# Minibinder replacements against a bacterial virulence factor domain

The binder covered a surface built from the target's helices, strands and a connecting loop. Exposed aromatic and aliphatic side chains lay there among acidic and basic ones. The target was a bacterial virulence factor domain-containing protein, possibly a single domain of it, and the binder was a helical minibinder of 80 residues.

Target sequence: MAQFTILYWQDIPSLVEARAGRKRAKIQLSDRFQELIDSVAMRKGLFGTDSYLEEWRKGSPEQCDGSPEEVARAVADDLEARYESIEAEAMAAAIAARKATNKSD

Starting binder sequence: SRFARIAREAVIAVYKEADDPEELAAAFRRLVEKLEAKEAEVRRRGASEEEIAFYRDFRERTARVAERKEREVEERRRRQ

The two are predicted to dock like this:
């Protein structure tokens, strides 16, 4: 039995951590997730602001059967499989947010 | 962008070493100290104004985050 958390920037996942007692496993998601974070932060005009840093968050811990290594891998694989859906949602939210703020360019 | 990658990697490193709110506040404070040193280094090296401004601004913003995390830890302790 292991507990896992996901590090997000807004709703974009970046890092999976799983633990059982003193044992830990951490998997950083592939570069496409990291580049997506940068792209969305830039599009929303958040990079270089306090808000950029404030949007980093850990999700609520969840319990899962398996070793930390097995759990972290399984969670990371699921997120990788859903990349296109995650990208589409993040980009749609970025476009909507920009229109709502009525930002001047 | 090079600066976006630097900032993201620094924040990820903070979350990799911190497991609870108290550790997180401390890790952000350590990042402030590292950014102070880096700002001084790039000034000594004669880096571009853009690079110096990036580290100064990132340090200042990180300091505000560290302060907020420290206040959150204090509030949590008072509720217990």
């Amino acid at each position: 039995m292991a507990q896992f958390t996901i590090l997000y920037w807004q709703d974009i996942p970046s890092l999976v951590e799983a633990r059982a007692g003193r044992k830990r496993a951490k998997i950083q998601l592939s570069d496409r997730f990291q580049e997506l974070i940068d792209s969305v932060a830039m599009r929303k005009g958040l990079f270089g602001t306090d808000s950029y840093l404030e949007e980093w968050r850990k999700g609520s811990p969840e319990q899962c059967d398996g070793s930390p290594e097995e759990v972290a891998r399984a969670v990371a694989d699921d997120l990788e499989a859903r990349y296109e859906s995650i990208e589409a949602e993040a980009m749609a939210a970025a476009i909507a947010a920009r229109k709502a703020t009525n930002k001047s360019d | 962008s090079r600066f976006a990658r630097i900032a993201r990697e620094a924040v990820i490193a903070v979350y990799k070493e911190a497991d609870d709110p108290e550790e997180l506040a401390a890790a952000f404070r350590r990042l402030v100290e590292k950014l102070e040193a880096k700002e001084a280094e790039v000034r000594r090296r004669g880096a571009s104004e853009e690079e110096i401004a990036f580290y100064r601004d990132f340090r200042e913003r990180t300091a505000r985050v560290a302060e907020r995390k420290e206040r959150e830890v204090e509030e949590r302790r008072r509720r217990q």

Nothing here was measured: the structures were predicted, and every change in binding came from a computational model's assessment of them.

In the starting design, the binder's helix 1 ran past the target's F47, D38 and W56 toward the strands carrying L7, K26 and K58. Helix 3 lay against the target's G48, T49, D50 and L53. Each mutant was made from the current lead, initially the starting design, and compared with it.

## R8E

Binder R8, in helix 1, was replaced with glutamate. The arginine had formed a salt bridge with target D38, hydrogen-bonded to the backbone of Q34, and packed against Q34, D38 and W56.

The mutant scored far below the current lead. E8 still touched W56 and made a hydrogen bond to the D38 backbone, but it brought a negative charge close to that aspartate. Binder A4 and A7 also lost contacts, while binder R5 paired with target D31. Turning an attraction into a repulsion probably accounted for much of the loss.

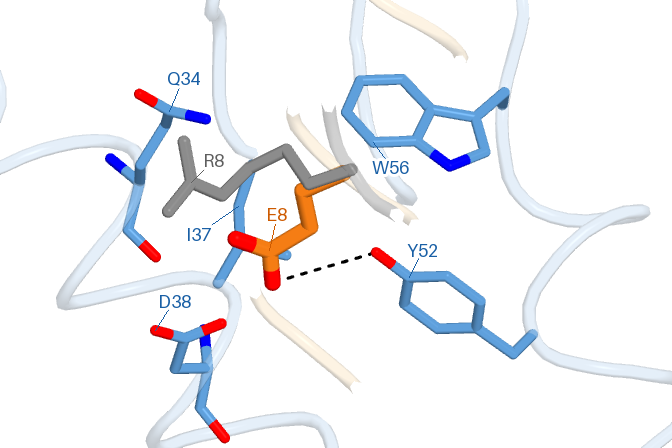
R8E beside target Q34, I37, D38, Y52 and W56, with the old side chain in gray, the new one in orange and target residues in blue. Dashes in these pictures mark polar contacts in a single prediction; only those that persist from model to model count as bonds in the text.

## F3W

Near the start of helix 1, binder F3 rested against F47 in the target's loop. It was replaced with tryptophan.

Predicted affinity was essentially unchanged, and the starting design remained the lead. W3 met the same phenylalanine and found no other partner, so the larger ring system apparently had little to add.

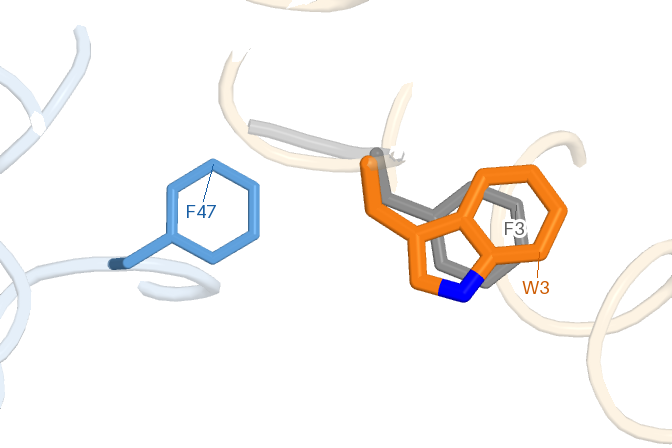
F3W with target F47.

## Y15K

Lysine took the place of binder Y15, a helix 1 residue that had packed against target L7 and K58.

This mutant was a much poorer predicted binder. It could not be placed on the target with confidence, leaving its contacts unknown. Plausibly, a flexible, charged chain was a poor substitute for a broad ring lying against a leucine and the hydrocarbon stem of a lysine.

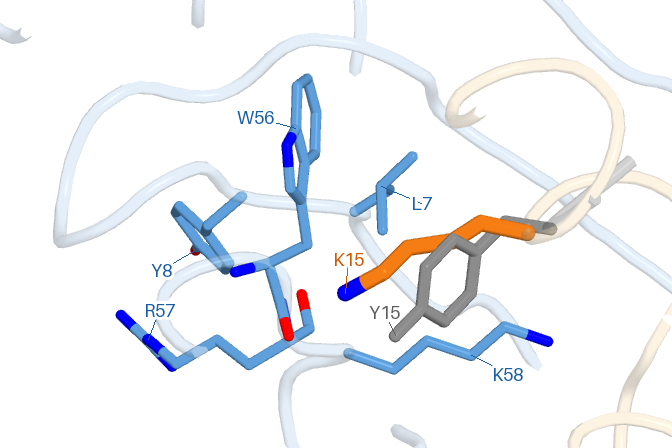
Y15K laid onto the earlier design's pose, with target L7, Y8, W56, R57 and K58.

## F58Y

Binder F58, in helix 3, lay against target L53. Replacing it with tyrosine added a single hydroxyl group.

The modelled interface deteriorated. Y58 still packed against L53, so the contacts did not explain the decline. The hydroxyl may have been awkward to accommodate in nonpolar surroundings.

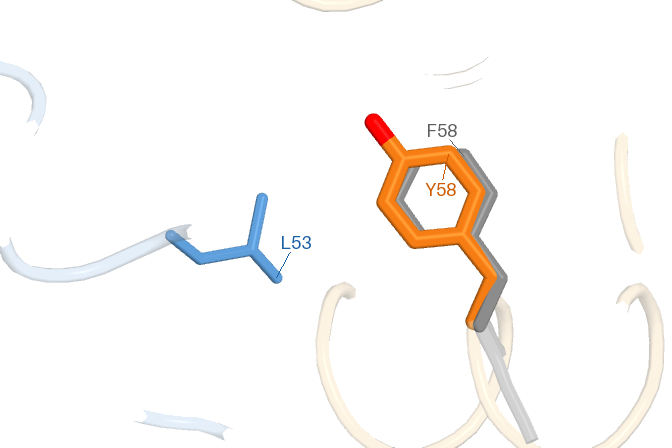
F58Y with target L53.

## I12A

Binder I12, which sat against target W56 from helix 1, was shortened to alanine.

Predicted affinity decreased sharply, and the model found no reliable binding arrangement. A methyl group covers much less of an indole ring than isoleucine does, which suggested that hydrophobic bulk here helped seat the helix.

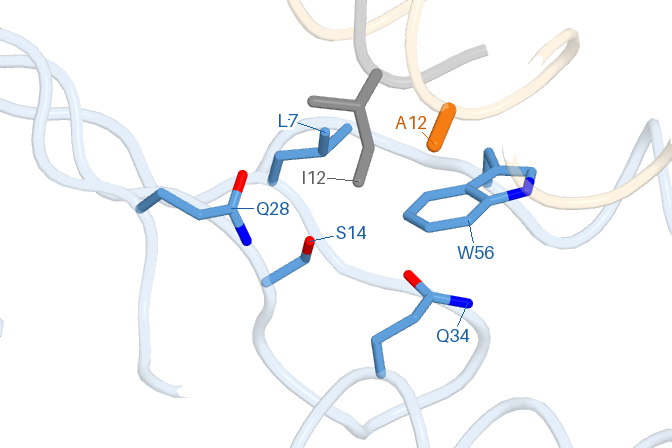
I12A among target L7, S14, Q28, Q34 and W56.

## A4P

Proline replaced binder A4 in the first turn of helix 1, where the alanine had touched target D38 and F47.

The mutant scored above the starting design and became the current lead. P4 retained both contacts and also reached target M42. Proline disrupts the middle of a helix but is often comfortable in the first turn, where its missing amide hydrogen costs little. Its compact ring probably filled the space beside M42 better.

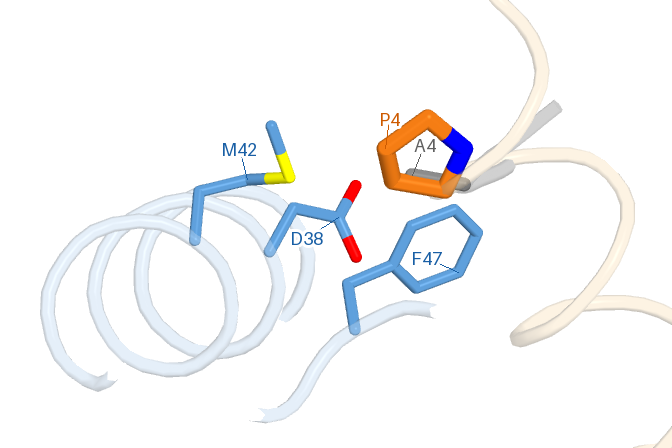
A4P with target D38, M42 and F47.

## R8Y

In the lead carrying P4, binder R8 kept its salt bridge to target D38 and its hydrogen bond to the Q34 backbone, and packed against Q34, I37, D38 and W56. It was replaced with tyrosine.

The result was a poorer predicted binder. Y8 packed against target S14, Q34, I37 and W56 but made neither polar interaction. Binder R5 picked up contacts with target D31 and Q34. Evidently these and the aromatic packing did not make up for the arginine's pairing with D38.

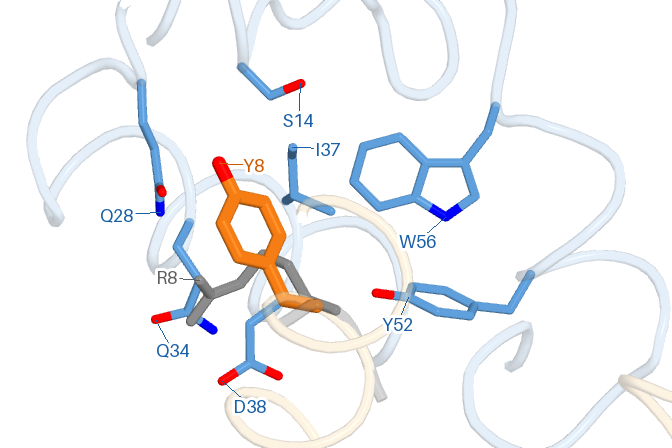
R8Y among target S14, Q28, Q34, I37, D38, Y52 and W56.

## A7L

Binder A7, a small helix 1 residue facing target F47, was enlarged to leucine.

Predicted affinity decreased. L7 of the binder reached target Y52 as well as F47, but contacts along helix 3 shifted. Binder F58 left L53, binder R61 moved its hydrogen bond from the backbone of G48 to that of T49, and binder R68 lost a salt bridge with target E54. The extra bulk may have disturbed a close fit.

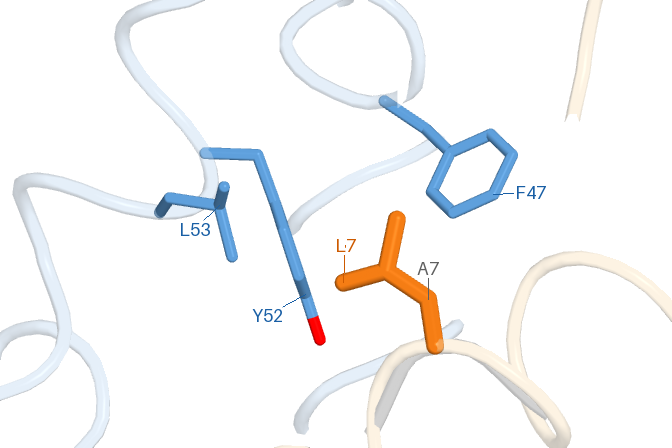
A7L with target F47, Y52 and L53.

## Y15I

Isoleucine replaced binder Y15, which in the current lead packed against target L7 and K58 and made a backbone hydrogen bond to K26.

The mutant scored far below the lead, and its position on the target was too uncertain to assign contacts. Taken with Y15K, this suggested that hydrophobicity alone was insufficient and that tyrosine's reach and flat shape mattered.

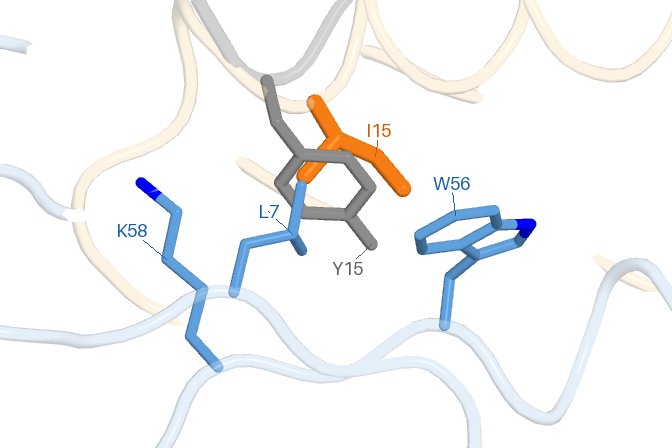
Y15I with target L7, W56 and K58.

## P4Y

Binder P4, nestled against target D38, M42 and F47, was exchanged for tyrosine.

The modelled interface deteriorated, so proline stayed. Y4 touched the same three residues. Farther along, binder R8 lost I37, binder Y15 lost its backbone bond to K26, and binder D19 lost a salt bridge to K26, although binder A18 gained a backbone bond to K58. The large ring may have nudged helix 1 out of its preferred position.

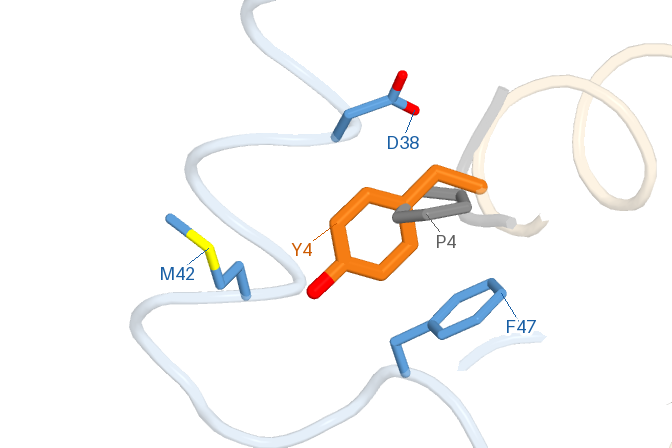
P4Y with target D38, M42 and F47.

## F54L

Binder F54, in helix 3, packed against target F47. It was replaced with leucine.

Predicted affinity fell steeply. L54 no longer reached F47 and only grazed target G48. Binder A7 moved from F47 to Y52, and the salt bridge from binder R68 to target E54 disappeared. An aromatic ring here probably helped hold both helices in place around the target's loop.

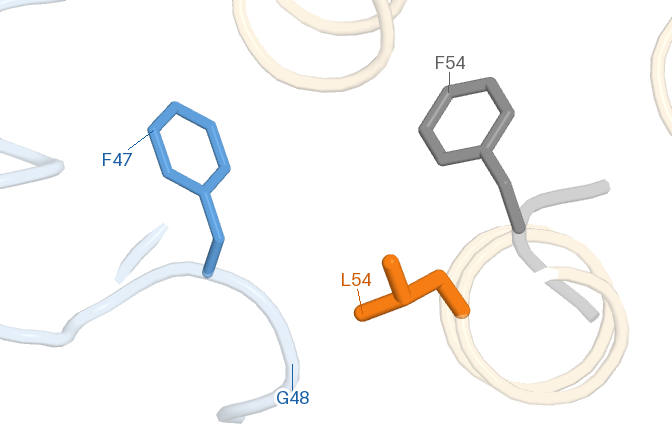
F54L with target F47 and G48.

## A7V

Valine replaced binder A7, adding two methyl groups to the side chain that touched target F47.

This mutant scored below the current lead. Like leucine, V7 contacted both F47 and Y52, though this time other contacts were unchanged. Reaching Y52 had helped neither mutant, consistent with a tight space that suited alanine. Valine's weaker preference for helices may have contributed.

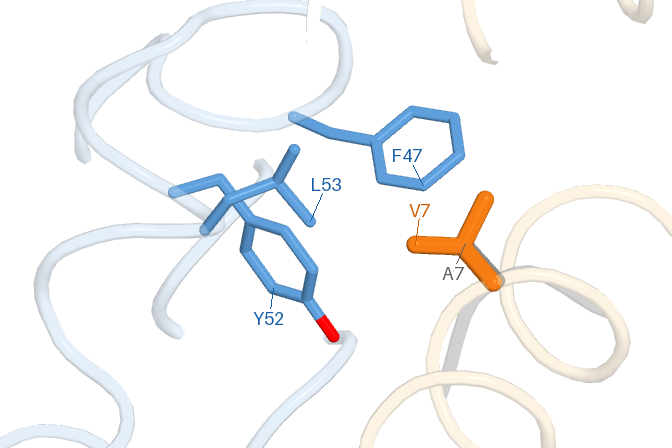
A7V with target F47, Y52 and L53.

## V65E

Binder V65, in helix 3, packed against target L53. It was replaced with glutamate.

The modelled interface improved, and this mutant, carrying A4P+V65E, became the current lead. E65 kept the L53 contact but sat near the like-charged target E54. Binder R68 gained packing against E54, while binder F58 lost its contact with L53. These changes offered no clear explanation. Glutamate favors helices more than valine does and might have steadied the nearby binder arginines.

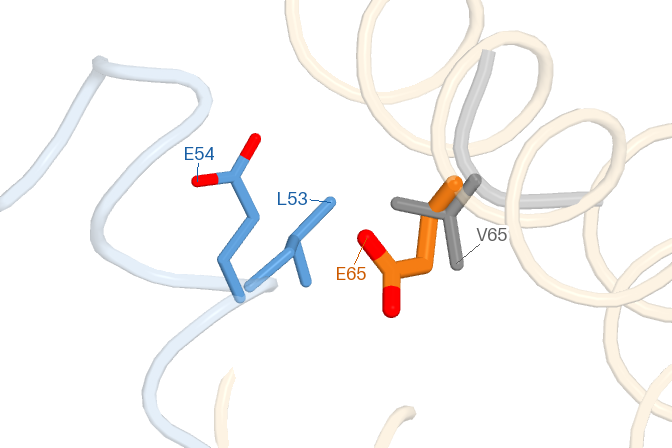
V65E with target L53 and E54.

## R5I

Binder R5, in helix 1, had only a glancing contact with target D38. Isoleucine was put in its place.

The mutant scored about level with the lead and was not carried forward. I5 was just as marginal to D38. Binder A18 gained a backbone bond to target K58, while packing against target M42, I37 and R24 was lost elsewhere. Position 5 seemed peripheral enough to accept very different chemistry.

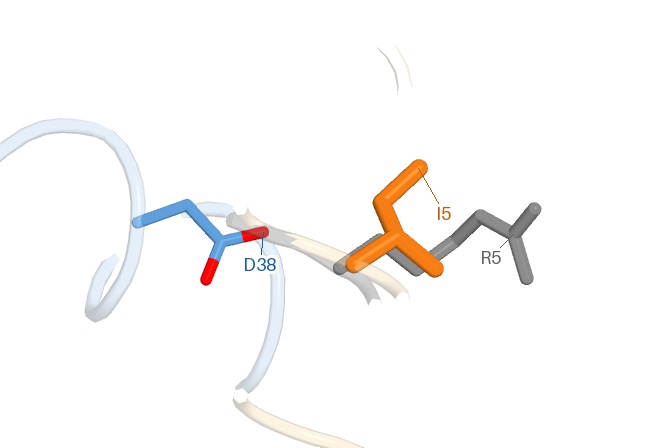
R5I with target D38.

## V11F

Phenylalanine replaced binder V11, which lay against target W56 in the middle of helix 1.

The mutant was a far poorer predicted binder. F11 still touched W56, but binder P4 lost D38, binder A7 lost F47, and binder R8 lost its hydrogen bond to the Q34 backbone. New contacts appeared with target Y52, R24 and L53. The ring was probably too large for the space and displaced the helix.

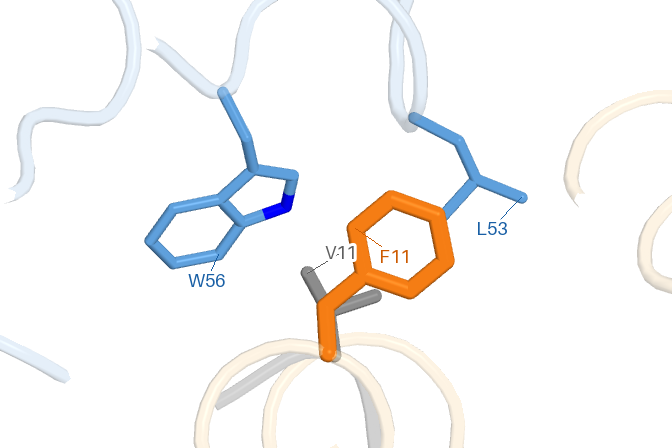
V11F with target L53 and W56.

## F54Y

In the current lead, binder F54 only brushed target F47. It was replaced with tyrosine.

Predicted affinity held roughly steady, and the lead kept its phenylalanine. Y54 packed against F47, while binder R68 lost its salt bridge with target E54. Set beside F54L, the result suggested that the ring mattered and that a hydroxyl was tolerated.

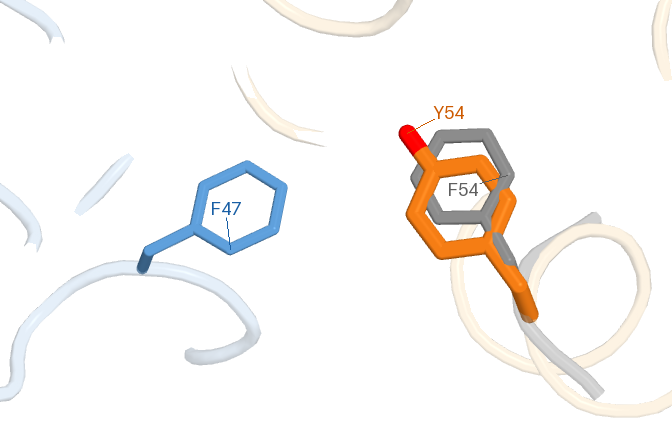
F54Y with target F47.

## R8Q

Glutamine replaced binder R8, the residue that bridged to target D38, bonded to the Q34 backbone and packed against Q34, I37, D38 and W56.

The mutant scored below the current lead. Q8 preserved the backbone bond and most of the packing, but offered D38 a neutral hydrogen bond instead of a salt bridge. Binder P4 also lost M42. Charge seemed the likeliest explanation across this position, since both neutral replacements lowered predicted affinity and the acidic one lowered it greatly.

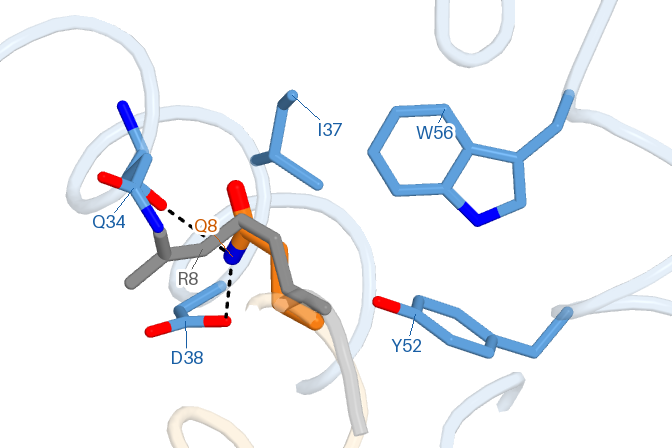
R8Q among target Q34, I37, D38, Y52 and W56.

## The final design

The best design overall was A4P+V65E. It was a far better predicted binder than the starting design, and its interface was modelled with confidence.

Final binder sequence: SRFPRIAREAVIAVYKEADDPEELAAAFRRLVEKLEAKEAEVRRRGASEEEIAFYRDFRERTAREAERKEREVEERRRRQ

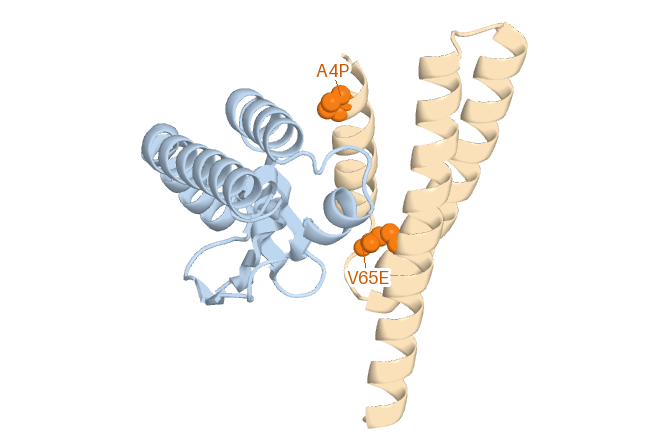
The final complex, with the target in pale blue, the binder in pale orange and the side chains that differ from the start as orange spheres.

## What this target wants from a binder

The predictions favored a closely fitted helix 1. Binder position 8 preferred arginine, paired with target D38. Target W56 was best served by a modest hydrophobic side chain at binder position 11 and a fuller one at 12, namely valine and isoleucine. Position 15 preferred tyrosine against target L7 and K58. Around target F47, the model favored proline at binder position 4, alanine at 7 and an aromatic ring at 54. Position 3 accepted either aromatic tried, and position 5 was permissive.

On helix 3, phenylalanine at 58 and glutamate at 65 were preferred, for less certain reasons. Binder K16, D19, R61, R64 and R68 supplied polar contacts in the final model but were not varied.

The predictions argued against removing or reversing the charge at binder position 8, shrinking 12, or giving up the rings at 15 and 54. They also disfavored a large ring at 4 and added bulk at 7 or 11, even where a bigger side chain touched more of the target.